# Mutating a minibinder against a four-helix bundle protein

The target was a four-helix bundle protein from Candidatus Chloroploca. Its binding site ran along helices, mixing hydrophobic side chains with small, polar and charged residues.

Target sequence: MQQWDVDVQRRTLVYANKILDVVDRLPNARSASILANQLGRSATSVMANHAESTRARSVAEKIAKQGLCLQELQESHAWLALLKLRTYCDVESCDELLKETDELIGLFVASIKRFTNQ

Starting 78-residue minibinder: SDEREALMLRFLERAGAEPESREKIIKVFEEIAEKHGLPKEQYVPIFAATVAVLEGEEVITPEKFAEALEKILKLAKQ

All structures and binding effects here were computed and would need experiments to confirm them. Each candidate was built from and compared with the parent, the best design up to that point.

## 1. p.Arg10Gln/p.Ala48Phe

This candidate came out ahead in the prediction. In binder helix 3, Ala48 had only grazed target Gly67 and Leu70, whereas Phe48 rested against Leu70, Gln71 and Gln74, plausibly filling empty space. In helix 1, Gln10 hydrogen-bonded to target Gln74, which Arg10 had scarcely reached. Binder Leu7 gained a backbone hydrogen bond to that glutamine, while Phe11 lost target Gln71. Either mutation could have helped, and both entered the parent.

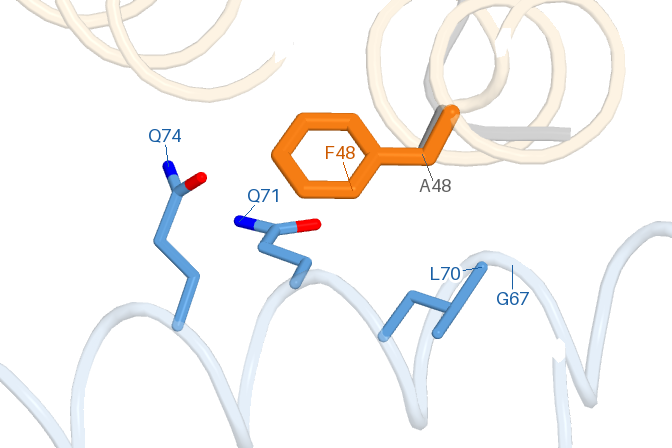
p.Ala48Phe beside target Gly67, Leu70, Gln71 and Gln74, with the old side chain gray, the new one orange and target residues blue. These views use one predicted model apiece and draw its polar contacts as dashes; only those that persist from model to model count as bonds in the text.

## 2. p.Ile46Val/p.Phe48Met

The calculation disfavored this pair. Shortening Ile46 in binder helix 3 removed its contact with target Ala64. Met48 kept target Leu70 and Gln71 but missed Gln74. Both side chains remained hydrophobic, so reduced reach was a likely cause.

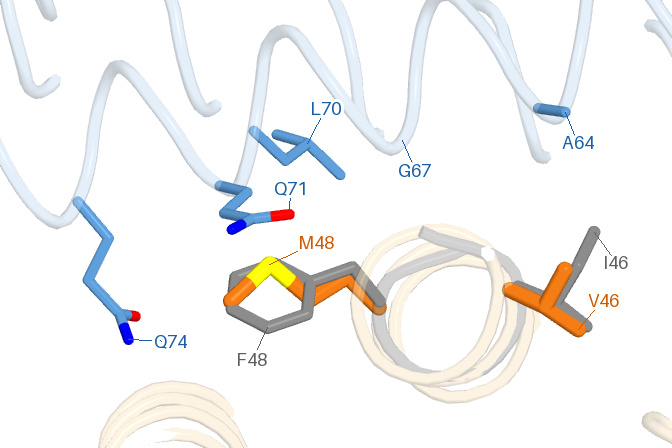
p.Ile46Val and p.Phe48Met with target Ala64, Leu70, Gln71 and Gln74.

## 3. p.Arg14Ser/p.Leu75Thr

This design was predicted to bind far worse. Arg14 in binder helix 1 had formed a salt bridge with target Asp102 and lain against Ile105; short, uncharged serine did neither. Binder Leu7 and Gln10 also lost target Gln74. New contacts, including one from Thr75 in helix 4 to target Thr116, apparently could not compensate.

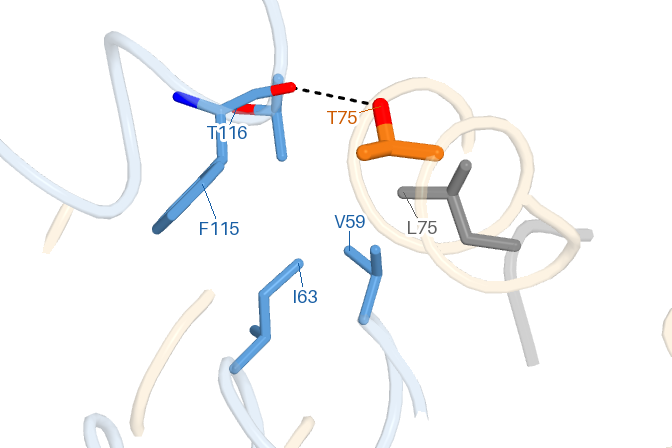
p.Leu75Thr near target Val59, Ile63, Phe115 and Thr116.

## 4. p.Phe11Met/p.Ala49Leu

The candidate fell far behind in the prediction, with no reliable bound arrangement. In the parent, Phe11 had covered target Leu70 and Gln74, and Ala49 in helix 3 had met target Ile112. Losing the ring or crowding a snug position might have been responsible.

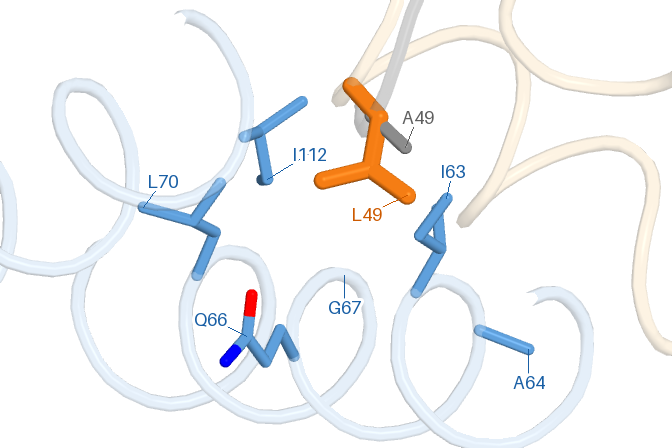
p.Ala49Leu among target Ile63, Gly67, Leu70 and Ile112.

## 5. p.Pro45Phe/p.Glu55Asp

These mutations were strongly disfavored by the calculation, and the binder's placement became uncertain. Pro45 in helix 3 had sat against target Gly67 and Leu68, where phenylalanine may have been too large. Binder loop residue Glu55 had touched target Val109 and made a backbone hydrogen bond to Lys113; aspartate kept the charge but offered less reach.

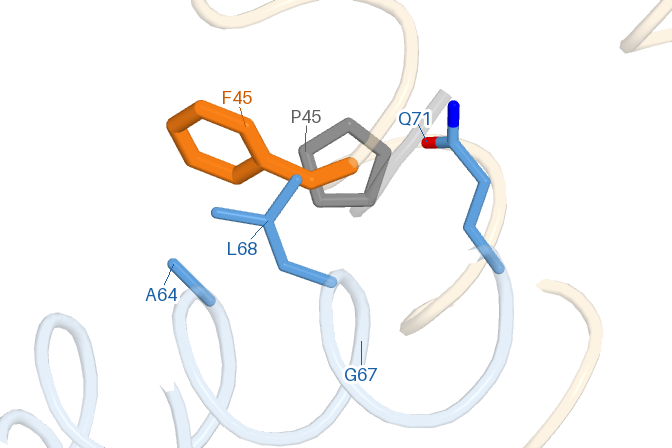
p.Pro45Phe beside target Ala64, Gly67, Leu68 and Gln71.

## 6. p.Pro45Thr/p.Val53Trp

Predicted binding was much worse, without a dependable model of the complex. Threonine replaced the rigid proline ring facing target Gly67 and Leu68 with a polar side chain. Tryptophan added considerable bulk in helix 3, where Val53 had met target Thr116. Either could have upset the fit.

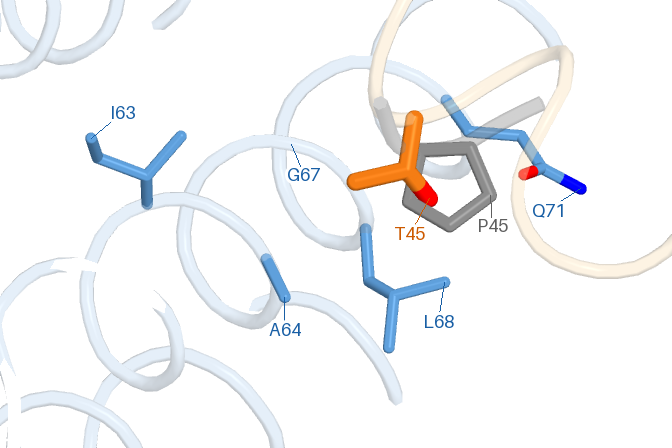
p.Pro45Thr near target Ala64, Gly67, Leu68 and Gln71.

## 7. p.Arg14Leu/p.Val44Tyr

This pair came out well behind in the prediction and could not be placed with confidence. Leucine might have suited target Ile105 but could not replace the arginine's salt bridge to Asp102. Tyrosine also needed more room than Val44, which had touched target Gln71 from helix 3.

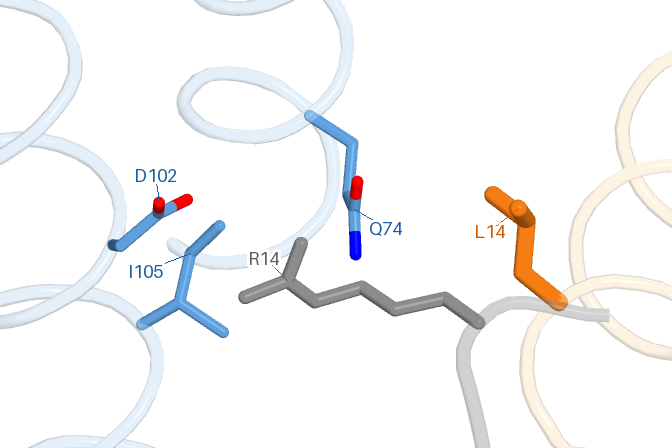
p.Arg14Leu with target Gln74, Asp102 and Ile105.

## 8. p.Phe11Leu/p.Phe48Tyr

The calculation heavily disfavored this candidate. Leu11 made no lasting target contact, and Tyr48 retained only target Gln71, so neither covered Leu70. Binder Arg14 gained a hydrogen bond to target Gln74, but Leu7 and Gln10 lost theirs. Uncovering the hydrophobic Leu70 probably contributed.

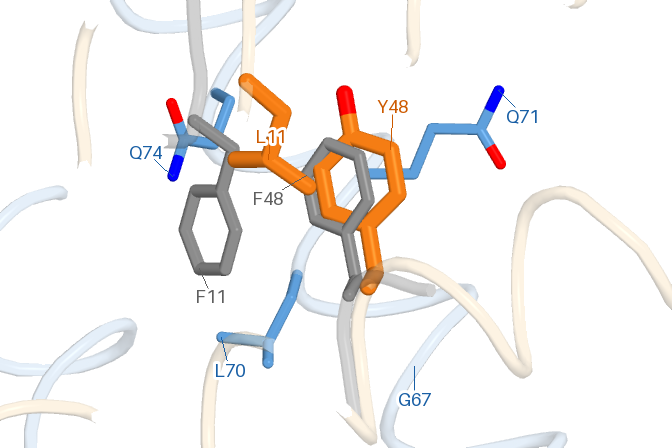
p.Phe11Leu and p.Phe48Tyr beside target Gly67, Leu70, Gln71 and Gln74.

## 9. p.Phe11Leu/p.Phe48Ser

This combination was predicted to bind much worse, and no trustworthy complex emerged. Both rings that had covered target Leu70 and Gln74 were gone, and small, polar serine presumably supplied little replacement surface.

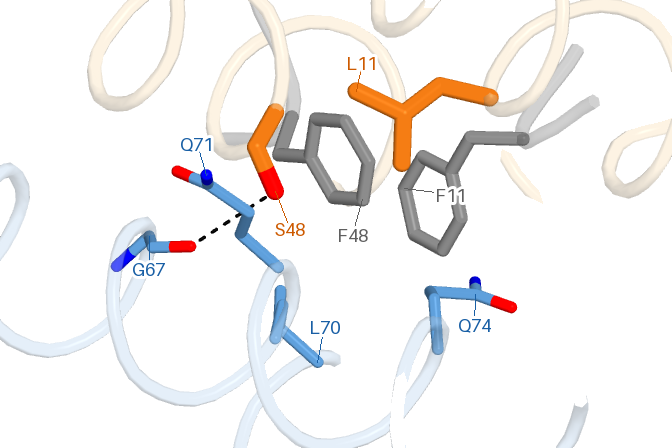
p.Phe11Leu and p.Phe48Ser around target Leu70, Gln71 and Gln74.

## 10. p.Phe11Leu/p.Phe48Met

The prediction put this design far behind, its binding position unresolved. Both replacements were hydrophobic, suggesting that the surface around target Leu70 needed shape as well as greasiness. p.Phe11Leu had now fared poorly with different residues at binder position 48, though it was never tested alone.

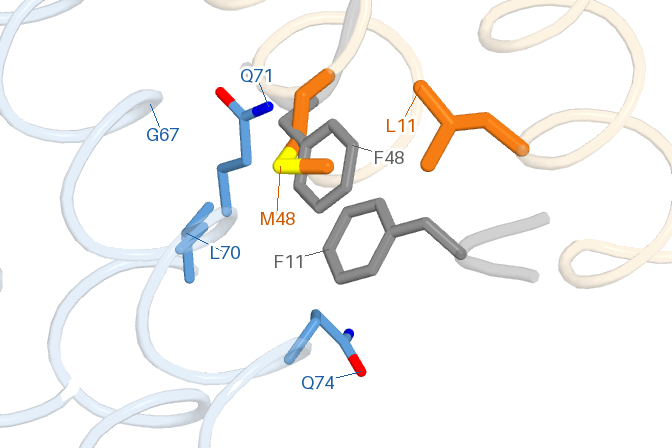
p.Phe11Leu and p.Phe48Met facing target Leu70, Gln71 and Gln74.

## 11. p.Phe48Tyr/p.Glu55Ser

The pair was strongly disfavored by the calculation. Tyr48 held target Leu70 and Gln71 but lost Gln74. As in candidate 8, the hydrogen bonding to Gln74 passed from binder Leu7 and Gln10 to Arg14, hinting that tyrosine's hydroxyl disturbed this area. Ser55 preserved the backbone bond to target Lys113 but no longer reached Val109.

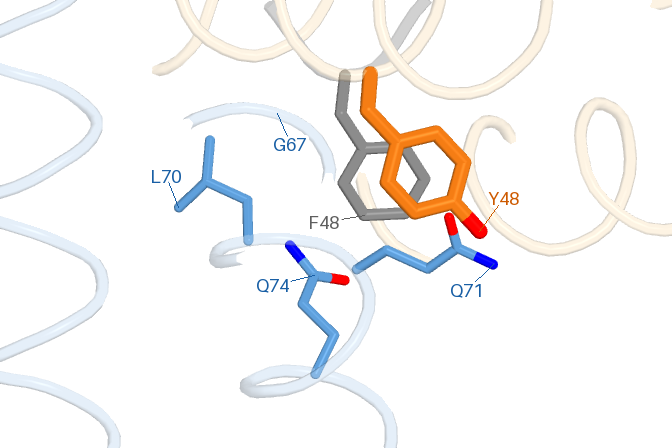
p.Phe48Tyr next to target Gly67, Leu70, Gln71 and Gln74.

## 12. p.Arg4Glu/p.Glu55Ile

This candidate was predicted to bind far better. Ile55 kept the glutamate's contacts with target Val109 and Lys113, and its hydrocarbon side chain plausibly suited the valine better. In helix 1, Glu4 just brushed target Gln71, where Arg4 had made no stable contact.

Binder Leu7 now nestled against target Gln74 and Glu75, and Arg14 hydrogen-bonded to Gln74 in place of Leu7 and Gln10. Binder Pro45 lost target Gly67. These shifts did not clearly explain so large a gain, nor could either mutation claim it alone. Both were carried into the new parent.

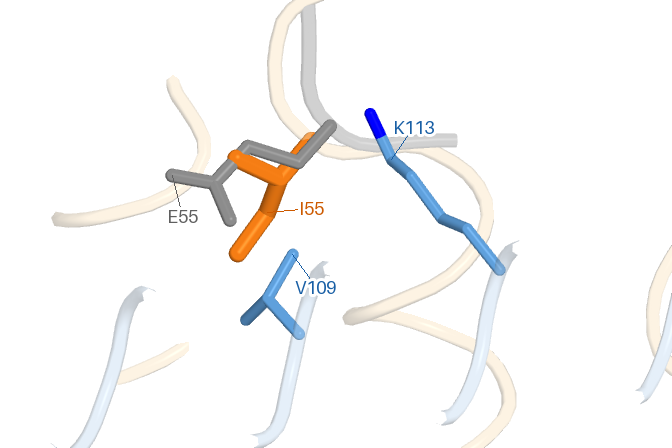
p.Glu55Ile with target Val109 and Lys113.

## 13. p.Leu7Ala/p.Ile55Leu

This design came out behind in the prediction. Leu55 preserved the contacts with target Val109 and Lys113. Ala7 traded the leucine's packing against target Gln74 and Glu75 for a backbone hydrogen bond to Gln74. Binder Phe11 gained a similar bond, while Arg14 lost its own to Gln74. The missing Leu7 surface was a plausible cause, although shape at position 55 could also have mattered.

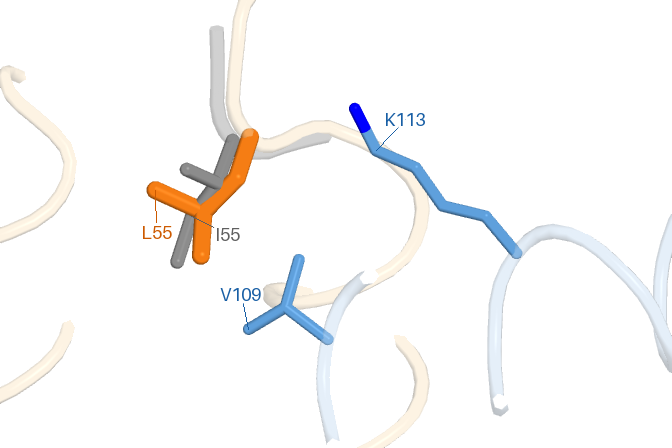
p.Ile55Leu with target Val109 and Lys113.

## 14. p.Phe48Ala/p.Lys74Glu

Predicted binding became far worse, leaving no credible bound arrangement. Alanine removed the ring lying against target Gly67, Leu70 and Gln71. Binder Lys74 in helix 4 had no persistent target contact, making the ring the likelier explanation, though the charge reversal could have acted indirectly.

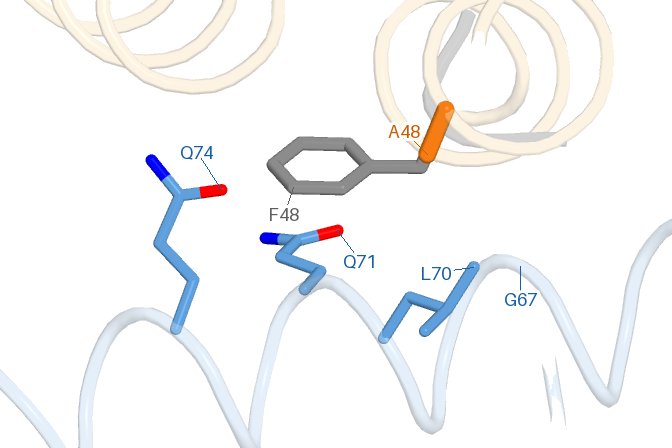
p.Phe48Ala beside target Gly67, Leu70, Gln71 and Gln74.

## 15. p.Phe48Arg/p.Ile55Leu

The calculation strongly disfavored these mutations and could not settle the binder's position. Leu55 had maintained its contacts in candidate 13, so suspicion fell mainly on Arg48, which would bring a charge against target Gly67 and hydrophobic Leu70.

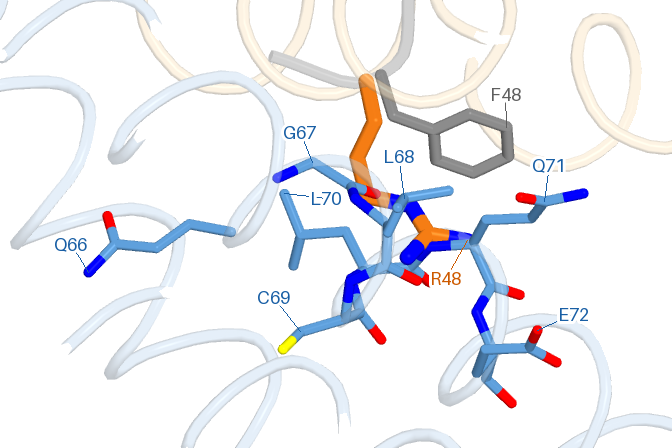
p.Phe48Arg laid onto the parent's pose, near target Gly67, Leu70 and Gln71.

## 16. p.Ala49Gly/p.Lys71Gln

The candidate finished far behind its parent in the prediction. Without alanine's methyl group, Gly49 only skimmed target Ile112, and glycine may also have loosened helix 3. In helix 4, the glutamine lost the hydrogen bond from binder Lys71 to the target Thr116 backbone. Binder Ile72 gained target Ile63, but Leu7 lost its packing and Arg14 its bond to target Gln74.

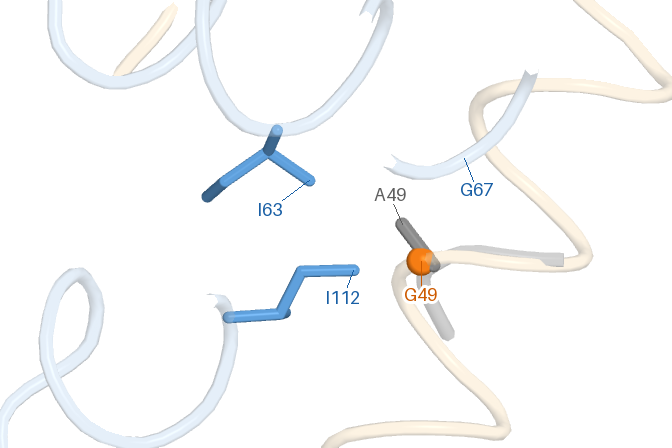
p.Ala49Gly near target Ile63, Gly67 and Ile112.

## What the predictions favored for this target

Candidate 12 was the best overall, carrying p.Arg4Glu/p.Arg10Gln/p.Ala48Phe/p.Glu55Ile. It was predicted to bind far better than the start, with a confidently modelled interface.

Final sequence: SDEEEALMLQFLERAGAEPESREKIIKVFEEIAEKHGLPKEQYVPIFFATVAVLIGEEVITPEKFAEALEKILKLAKQ

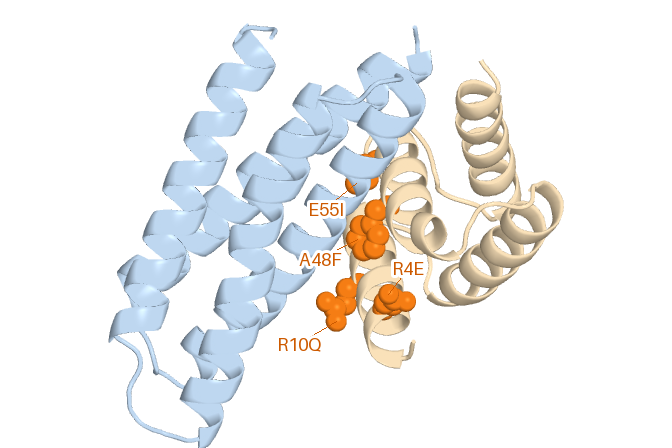
The final complex, with the target pale blue, the binder pale orange and side chains differing from the start as orange spheres.

Because mutations came in pairs, individual preferences remained inferences. The predictions favored phenylalanines at binder positions 11 and 48 over target Leu70, with Leu7 and Gln10 against target Gln74. They also favored the long, positive Arg14 opposite target Asp102, and hydrophobic Ile55 beside target Val109.

Along binder helix 3, the favored design used modest nonpolar side chains: Val44 at target Gln71, Pro45 and Ile46 at Ala64, Ala49 and Ala52 at Ile112, and Val53 at Thr116. From helix 4, Leu75 also met target Thr116, while Lys71 hydrogen-bonded to its backbone.

The calculation disfavored candidates that replaced either phenylalanine, removed the Arg14 charge, added bulk at binder positions 44, 45, 49 or 53, or trimmed Leu7, Ile46, Ala49 or residue 55.